Biochemist: How does a binder hold on to a helical surface where greasy leucine, isoleucine and methionine side chains lie among charged ones? It has to cover the first kind without burying the second unpaired. The target is an ArsR family transcriptional regulator from Pseudomonas.

Target: MPLDLDEIIKALSHPVRRDILHWLKDPAVEFPDQYHSTEHGVCAGQIDQRCGLSQSTVSAHLATLQRAGLVSSQKIGQWHFFQRNEATIQAFLTQMSEEL

Starting minibinder: HLSPEERARFRERARILLEFARDSAERSDELEDLEFLFLPLRYVKKLLAKLPPEEAAELRAERERVRAAVEAKIARVRAQ

The two are predicted to dock like this:
């Protein structure tokens, strides 16, 4: 699937979104208080708590990251878990090395 | 030849990627992560090469500062 470089770069423009991506690299380390296993990612509530921002603000940031393809989510039971989309990140880096 | 709008878009891309690289270098102690930052730095170099020199000058200087910061961080991590 072709990447939208402008969407990805725009998603990286906000420091909170960069924080979220960084934290999702090692969720077991960055979210040690999460009750559920971090194998499938991090619950939005844990991200809210770490950011110190409202649920609606963090939800908007996560939606922006998800639209860019930088994170994915899955529903397990009643919970939504977010994780880095490493395939998209690698494709982005590859496309950057090949463009221009 | 790039339009003024295309040149502005290239400068904004460069600015965002340099902020990303600087933040990433400050936050990570993982050599693999730090070494990956040379990809966006290389892309920014190519992007700025498409711009008139006067429009790229500030961003070219910032790119060099960020590259130096990444290299310094790598050296510090390796010394640990």
């Amino acid at each position: 699937m072709p990447l939208d470089l402008d969407e990805i770069i725009k998603a990286l423009s906000h420091p909170v979104r960069r924080d979220i991506l960084h934290w999702l690299k090692d969720p077991a380390v960055e979210f040690p208080d999460q009750y559920h296993s971090t194998e499938h990612g991090v619950c939005a509530g844990q991200i809210d708590q770490r950011c110190g921002l409202s649920q609606s603000t963090v939800s908007a940031h996560l939606a922006t990251l998800q639209r860019a393809g930088l994170v994915s989510s899955q529903k397990i039971g009643q919970w939504h878990f977010f994780q880095r989309n490493e395939a998209t990140i690698q494709a982005f880096l590859t496309q950057m090395s090949e463009e221009l | 030849h790039l339009s003024p709008e295309e040149r502005a878009r290239f400068r904004e891309r460069a600015r965002i990627l340099l902020e990303f690289a600087r933040d990433s270098a400050e936050r990570s102690d993982e050599l693999e992560d730090l070494e990956f930052l040379f990809l966006p730095l290389r892309y920014v170099k190519k992007l700025l090469a498409k711009l008139p020199p006067e429009e790229a000058a500030e961003l070219r200087a910032e790119r060099e500062r960020v590259r130096a910061a990444v290299e310094a961080k790598i050296a510090r991590v390796r010394a640990q």

Structural biologist: All the structures and binding effects here are predictions, and none of these binders has been made or assayed. The binder's first helix lays I16, L17 and F20 over a patch including the target's I9 and L12, with salt bridges around it. Its second helix reaches the target's M96 and L100.

Biochemist: What does P4R do?

Structural biologist: Predicted affinity is about the same. Neither proline nor arginine at this spot early in the first helix makes a lasting contact with the target, and P4 stays.

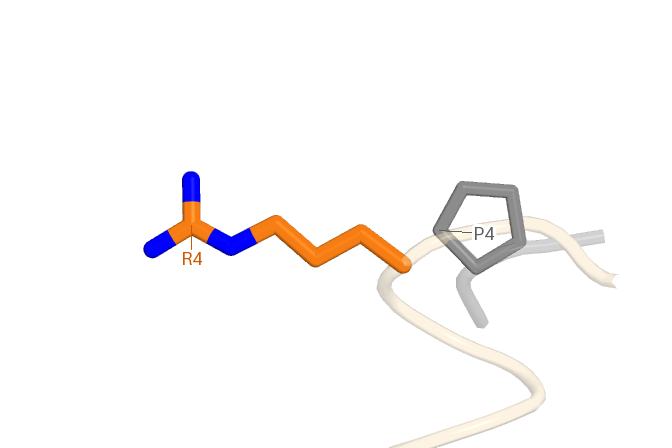
P4R, with no target residue near enough to draw; close-ups show the old side chain in gray, the new in orange and target residues in blue. Throughout, dashed lines are the polar contacts of just the one model drawn; the text goes by what most predictions agree on, which may be fewer bonds.

Biochemist: And I16Y?

Structural biologist: It is a poorer predicted binder. I16, in the first helix, nestles against the target's I9, L12 and S13. With tyrosine the model cannot place the binder reliably, perhaps because the ring is too big for that space. I16 stays.

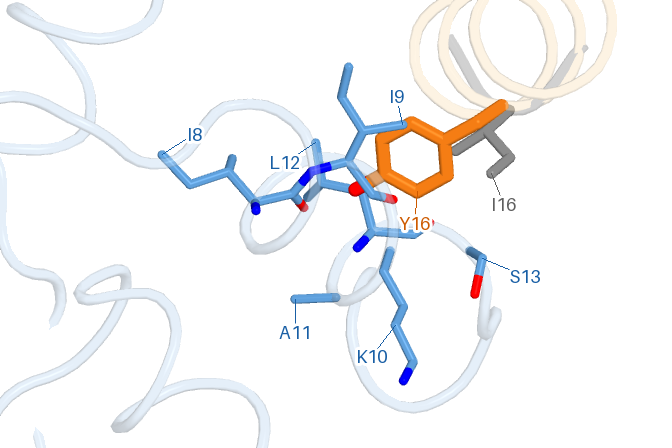
I16Y, overlaid on the earlier design's pose, beside target residues I9, L12 and S13.

Biochemist: What about D23E, which keeps the charge?

Structural biologist: Predicted affinity decreases, so it is dropped. D23, in the first helix, forms a salt bridge with the target's R18, whereas the variant has no dependable binding mode. The extra methylene may put the carboxylate in the wrong place.

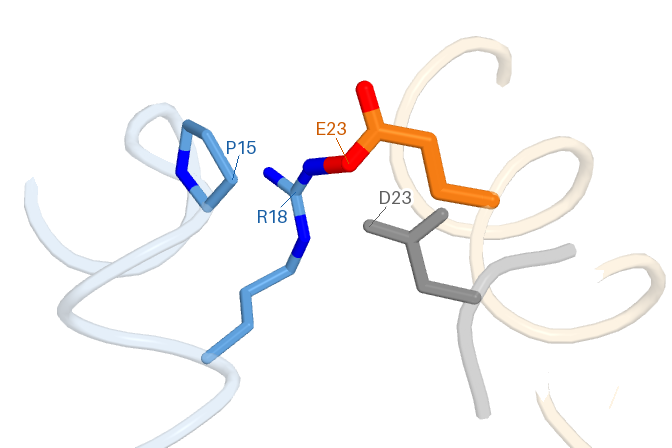
D23E near target residues P15 and R18.

Biochemist: How does R13L fare?

Structural biologist: By the model, it is less likely to bind, and it is set aside. The first helix's R13 pairs with the target's D6 and rests against I9. With leucine the docking becomes uncertain, plausibly because a purely nonpolar side chain offers D6 nothing.

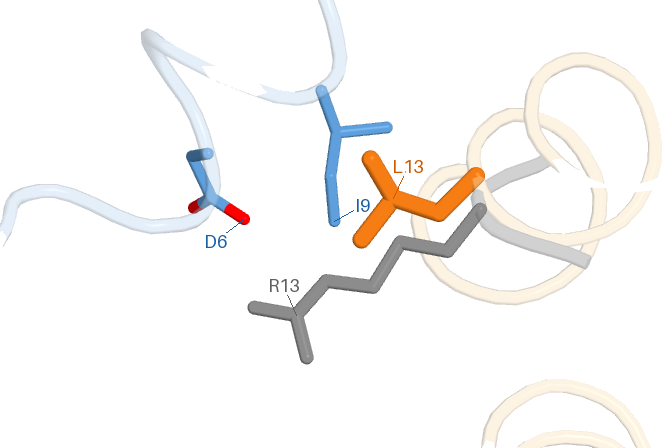
R13L with target residues D6 and I9.

Biochemist: And F36A, in the second helix?

Structural biologist: Predicted affinity increases, making this the best design so far. Neither phenylalanine nor alanine holds a steady contact with the target here, so the contacts leave the gain unexplained.

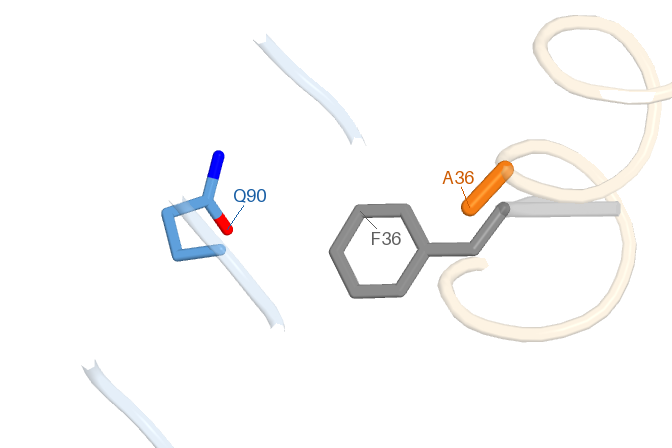
F36A near the target's Q90.

Biochemist: With A36 in place, what does I16P do?

Structural biologist: The variant is a much poorer predicted binder and is discarded. Isoleucine's fit against the target's I9, L12 and S13 gives way to an uncertain placement. Proline lacks the backbone NH a helix needs, so it probably distorts the helix as well.

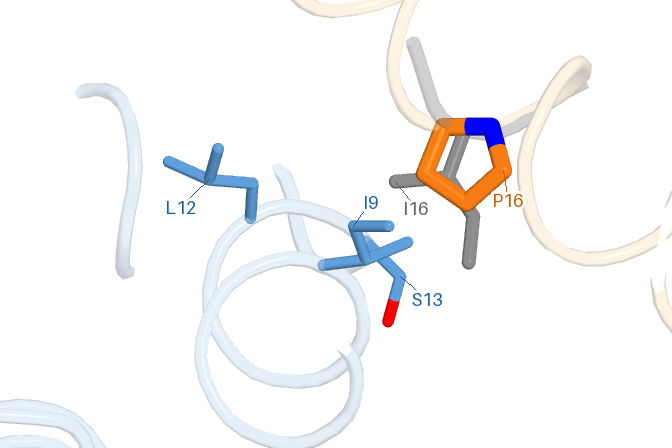
I16P with target residues I9, L12 and S13.

Biochemist: What about L39G?

Structural biologist: Predicted affinity increases greatly, and this becomes the best design so far. L39, in the second helix, leans on the target's L93. Glycine only grazes L93, M96 and S97, but the binder's neighbouring P40 now settles against L93. Removing the side chain seems to let the helix sit more snugly.

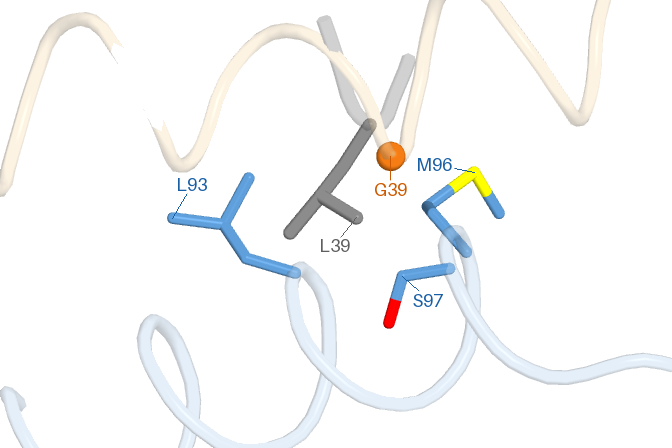
L39G with target residues L93, M96 and S97.

Biochemist: Now on the design with A36 and G39, D23L+Y43L?

Structural biologist: That is far less likely to bind, by the model, and neither mutation is kept. D23 pairs with the target's R18, and Y43, in the second helix, lies against its M96. The variant has no reliable pose. Losing either the charge or the ring could be responsible.

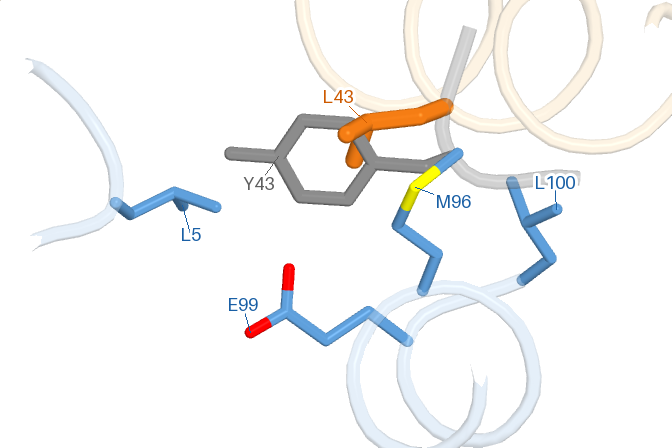
Y43L with target residues L5, M96, E99 and L100.

Biochemist: And I16S+Y43M?

Structural biologist: Predicted affinity decreases sharply, so both are dropped. I16 covers the target's I9, L12 and S13, and Y43 its M96, but the variant cannot be placed with confidence. Small, polar serine seems ill suited to that greasy patch, though the pair does not separate the two effects.

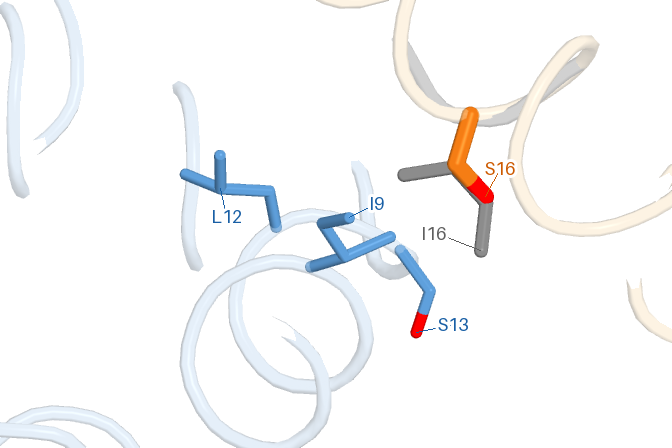
I16S, overlaid on the earlier design's pose, with target residues I9, L12 and S13.

Biochemist: How about P40M?

Structural biologist: It makes a poorer predicted binder, and P40 stays. Proline sits against the target's L93 and M96. Methionine reaches the target's F92 instead, and the binder's L17 loses touch with M96. The longer side chain appears to disturb packing shared by both helices.

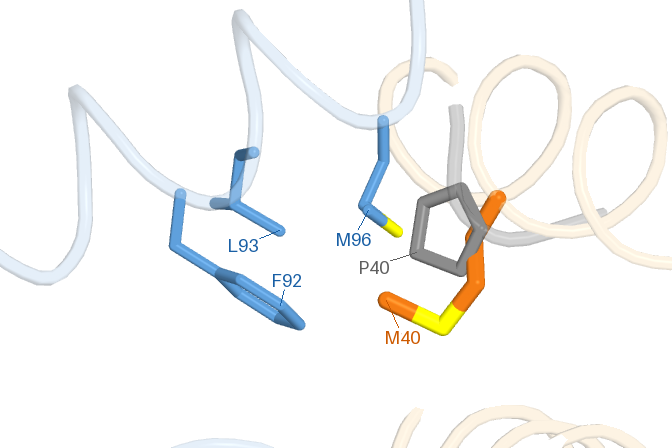
P40M with target residues F92, L93 and M96.

Biochemist: What does L17R do?

Structural biologist: The model rates it much less likely to bind, so L17 is retained. From the first helix, leucine spans the target's I9 and M96. Arginine yields no trustworthy pose, probably because it pushes a charge between nonpolar side chains.

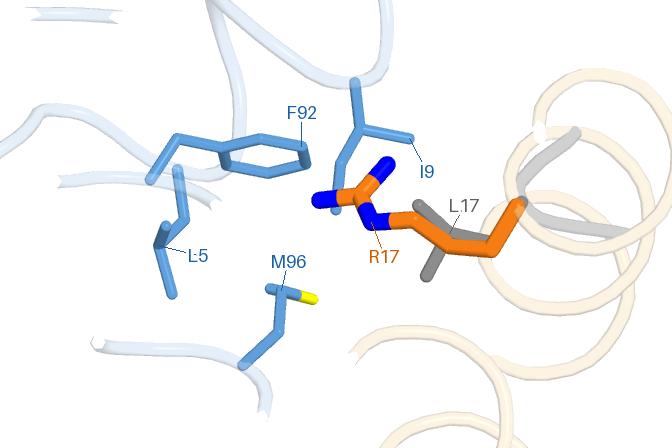
L17R, overlaid on the earlier design's pose, with target residues L5, I9, F92 and M96.

Biochemist: And Y43Q?

Structural biologist: There is a large decrease in predicted affinity, and Y43 stays. Tyrosine lies against the target's M96, while with glutamine the binder's position is unresolved. A flexible amide is presumably a poor substitute for a broad ring beside methionine.

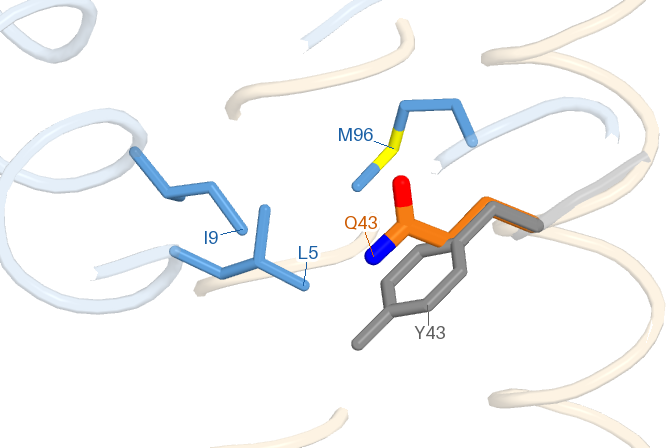
Y43Q, overlaid on the earlier design's pose, with target residues L5, I9 and M96.

Biochemist: What about F20T+R27I, both in the first helix?

Structural biologist: The pair gives a far poorer predicted binder and is not kept. In the best design so far, F20 touches the target's L12, R18 and L93, while R27 lies along its D19 and H22 and forms a salt bridge with D19. The variant has no clear docking. It gives up a large ring and a charge together, so either could matter.

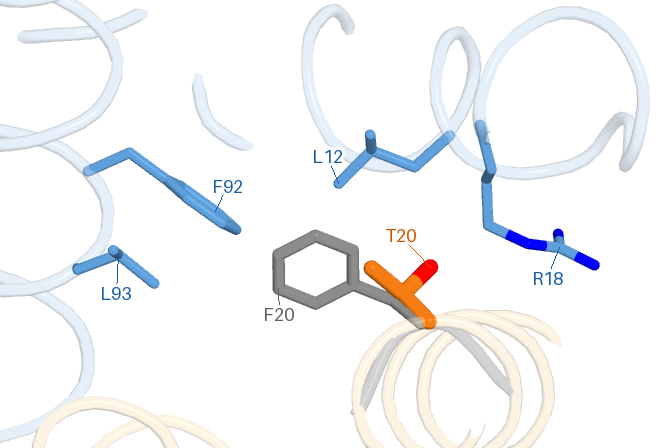
F20T, overlaid on the earlier design's pose, with target residues L12, R18, F92 and L93.

Biochemist: And Y43M by itself?

Structural biologist: Predicted affinity decreases steeply, and the mutation is dropped. Methionine still meets the target's M96, as tyrosine does, and the binder's A36 even picks up the target's L93. The contacts don't account for the loss, but simply touching M96 seems insufficient.

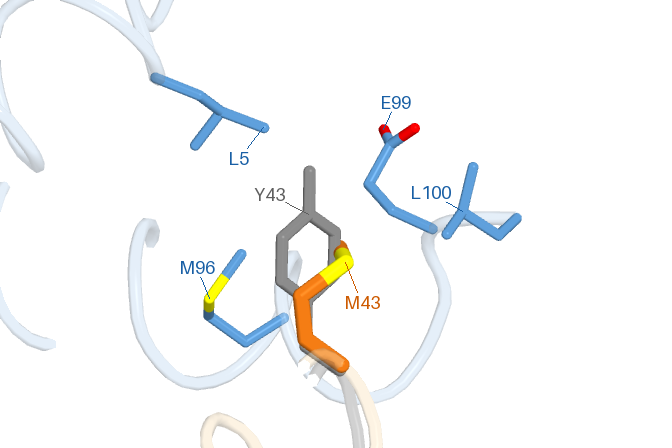
Y43M with target residues L5, M96, E99 and L100.

Biochemist: How does L17Y+R42E do?

Structural biologist: It is much less likely to bind, by the model, and goes no further. L17 fits between the target's I9 and M96, and R42, in the second helix, just brushes its S97. No convincing pose emerges for the variant. Tyrosine may crowd the leucine's place, but the charge reversal could also contribute.

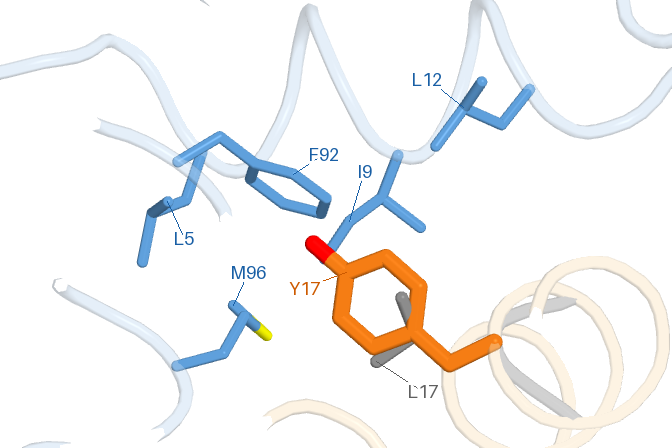
L17Y, overlaid on the earlier design's pose, with target residues L5, I9, L12, F92 and M96.

Biochemist: And G39R+Y43F?

Structural biologist: This is a much poorer predicted binder, so G39 and Y43 remain. Arginine presses on the target's L93, which glycine only skims, and phenylalanine keeps the target's M96 and adds L100. Restored bulk at binder position 39 would fit the result of L39G, though the missing tyrosine hydroxyl may count too.

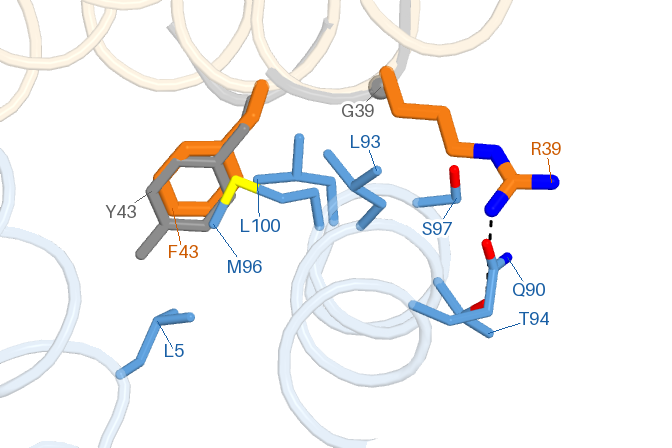
G39R+Y43F with target residues including L93, M96, S97 and L100.

Biochemist: What about R13Y+D29R?

Structural biologist: Predicted affinity increases, and both mutations enter the best design so far. R13 has its salt bridge to the target's D6 and contact with I9. Tyrosine instead hydrogen bonds to D6 and lies across D6, I9 and K10, so unlike leucine it still offers a polar partner. Binder position 29, in a loop, has no lasting target contact before or after. That suggests Y13 as the cause, but neither mutation appears alone.

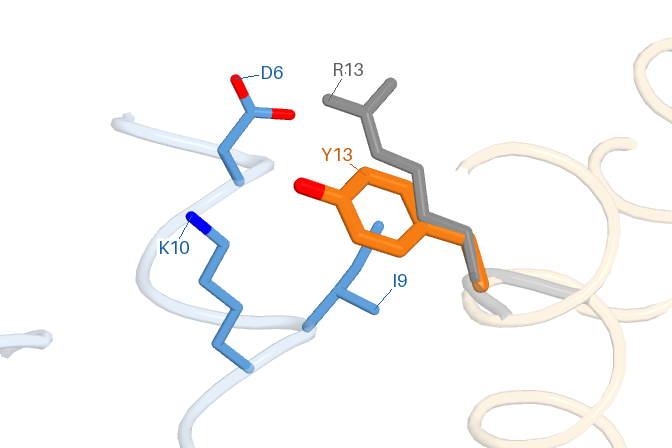
R13Y with target residues D6, I9 and K10.

Biochemist: On that design, what does D23S+D33G do?

Structural biologist: By the model it is less likely to bind, and it is not adopted. D23 pairs with the target's R18, and D33, in the second helix, with its K25. Serine hardly reaches R18, and glycine makes no steady contact. The lost salt bridges are a likely cause, though their shares are unknown.

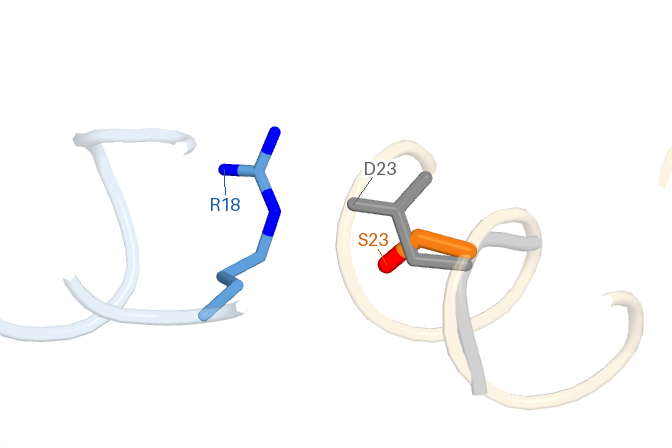
D23S with the target's R18.

Biochemist: Which design comes out best overall?

Structural biologist: The one carrying R13Y+D29R+F36A+L39G. It is a far better predicted binder than the start, and its modelled interface is confident.

Final design: HLSPEERARFREYARILLEFARDSAERSRELEDLEALFGPLRYVKKLLAKLPPEEAAELRAERERVRAAVEAKIARVRAQ

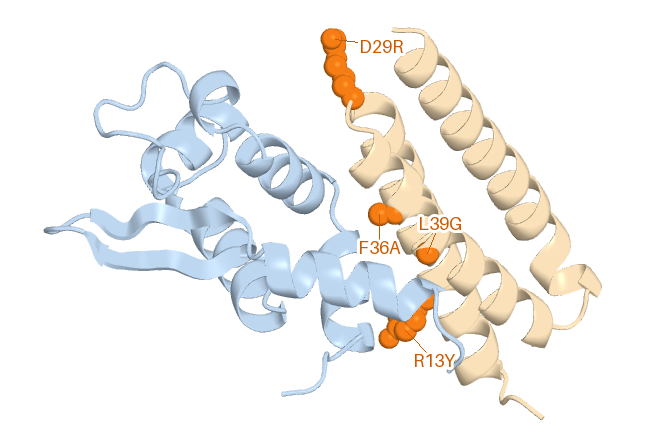
The final complex, with the target in pale blue, the binder in pale orange and side chains that differ from the start as orange spheres.

Biochemist: So what does this target want from a binder?

Structural biologist: The predictions favor a closely fitted nonpolar centre. The binder's I16, L17 and F20 cover the target's I9, L12, L93 and M96, with compact P40 against L93 and M96, and Y43 against M96 and L100. They also favor small residues at binder positions 36 and 39, where trimming side chains increases predicted affinity.

Around that centre, the favored design supplies polar partners: Y13 for the target's D6, E19 and D23 for its R18, R27 for its D19, D33 for its K25, and K46 for the backbone of its E98. Some of these, including E19 and K46, are never varied, so their worth is inferred from the model's structure.

The predictions argue against a bulky ring or proline at binder position 16, a positive charge at 17, methionine at 40, and glutamine or methionine in place of Y43. They also disfavor leucine at 13 and even the modest lengthening of D23 to glutamate.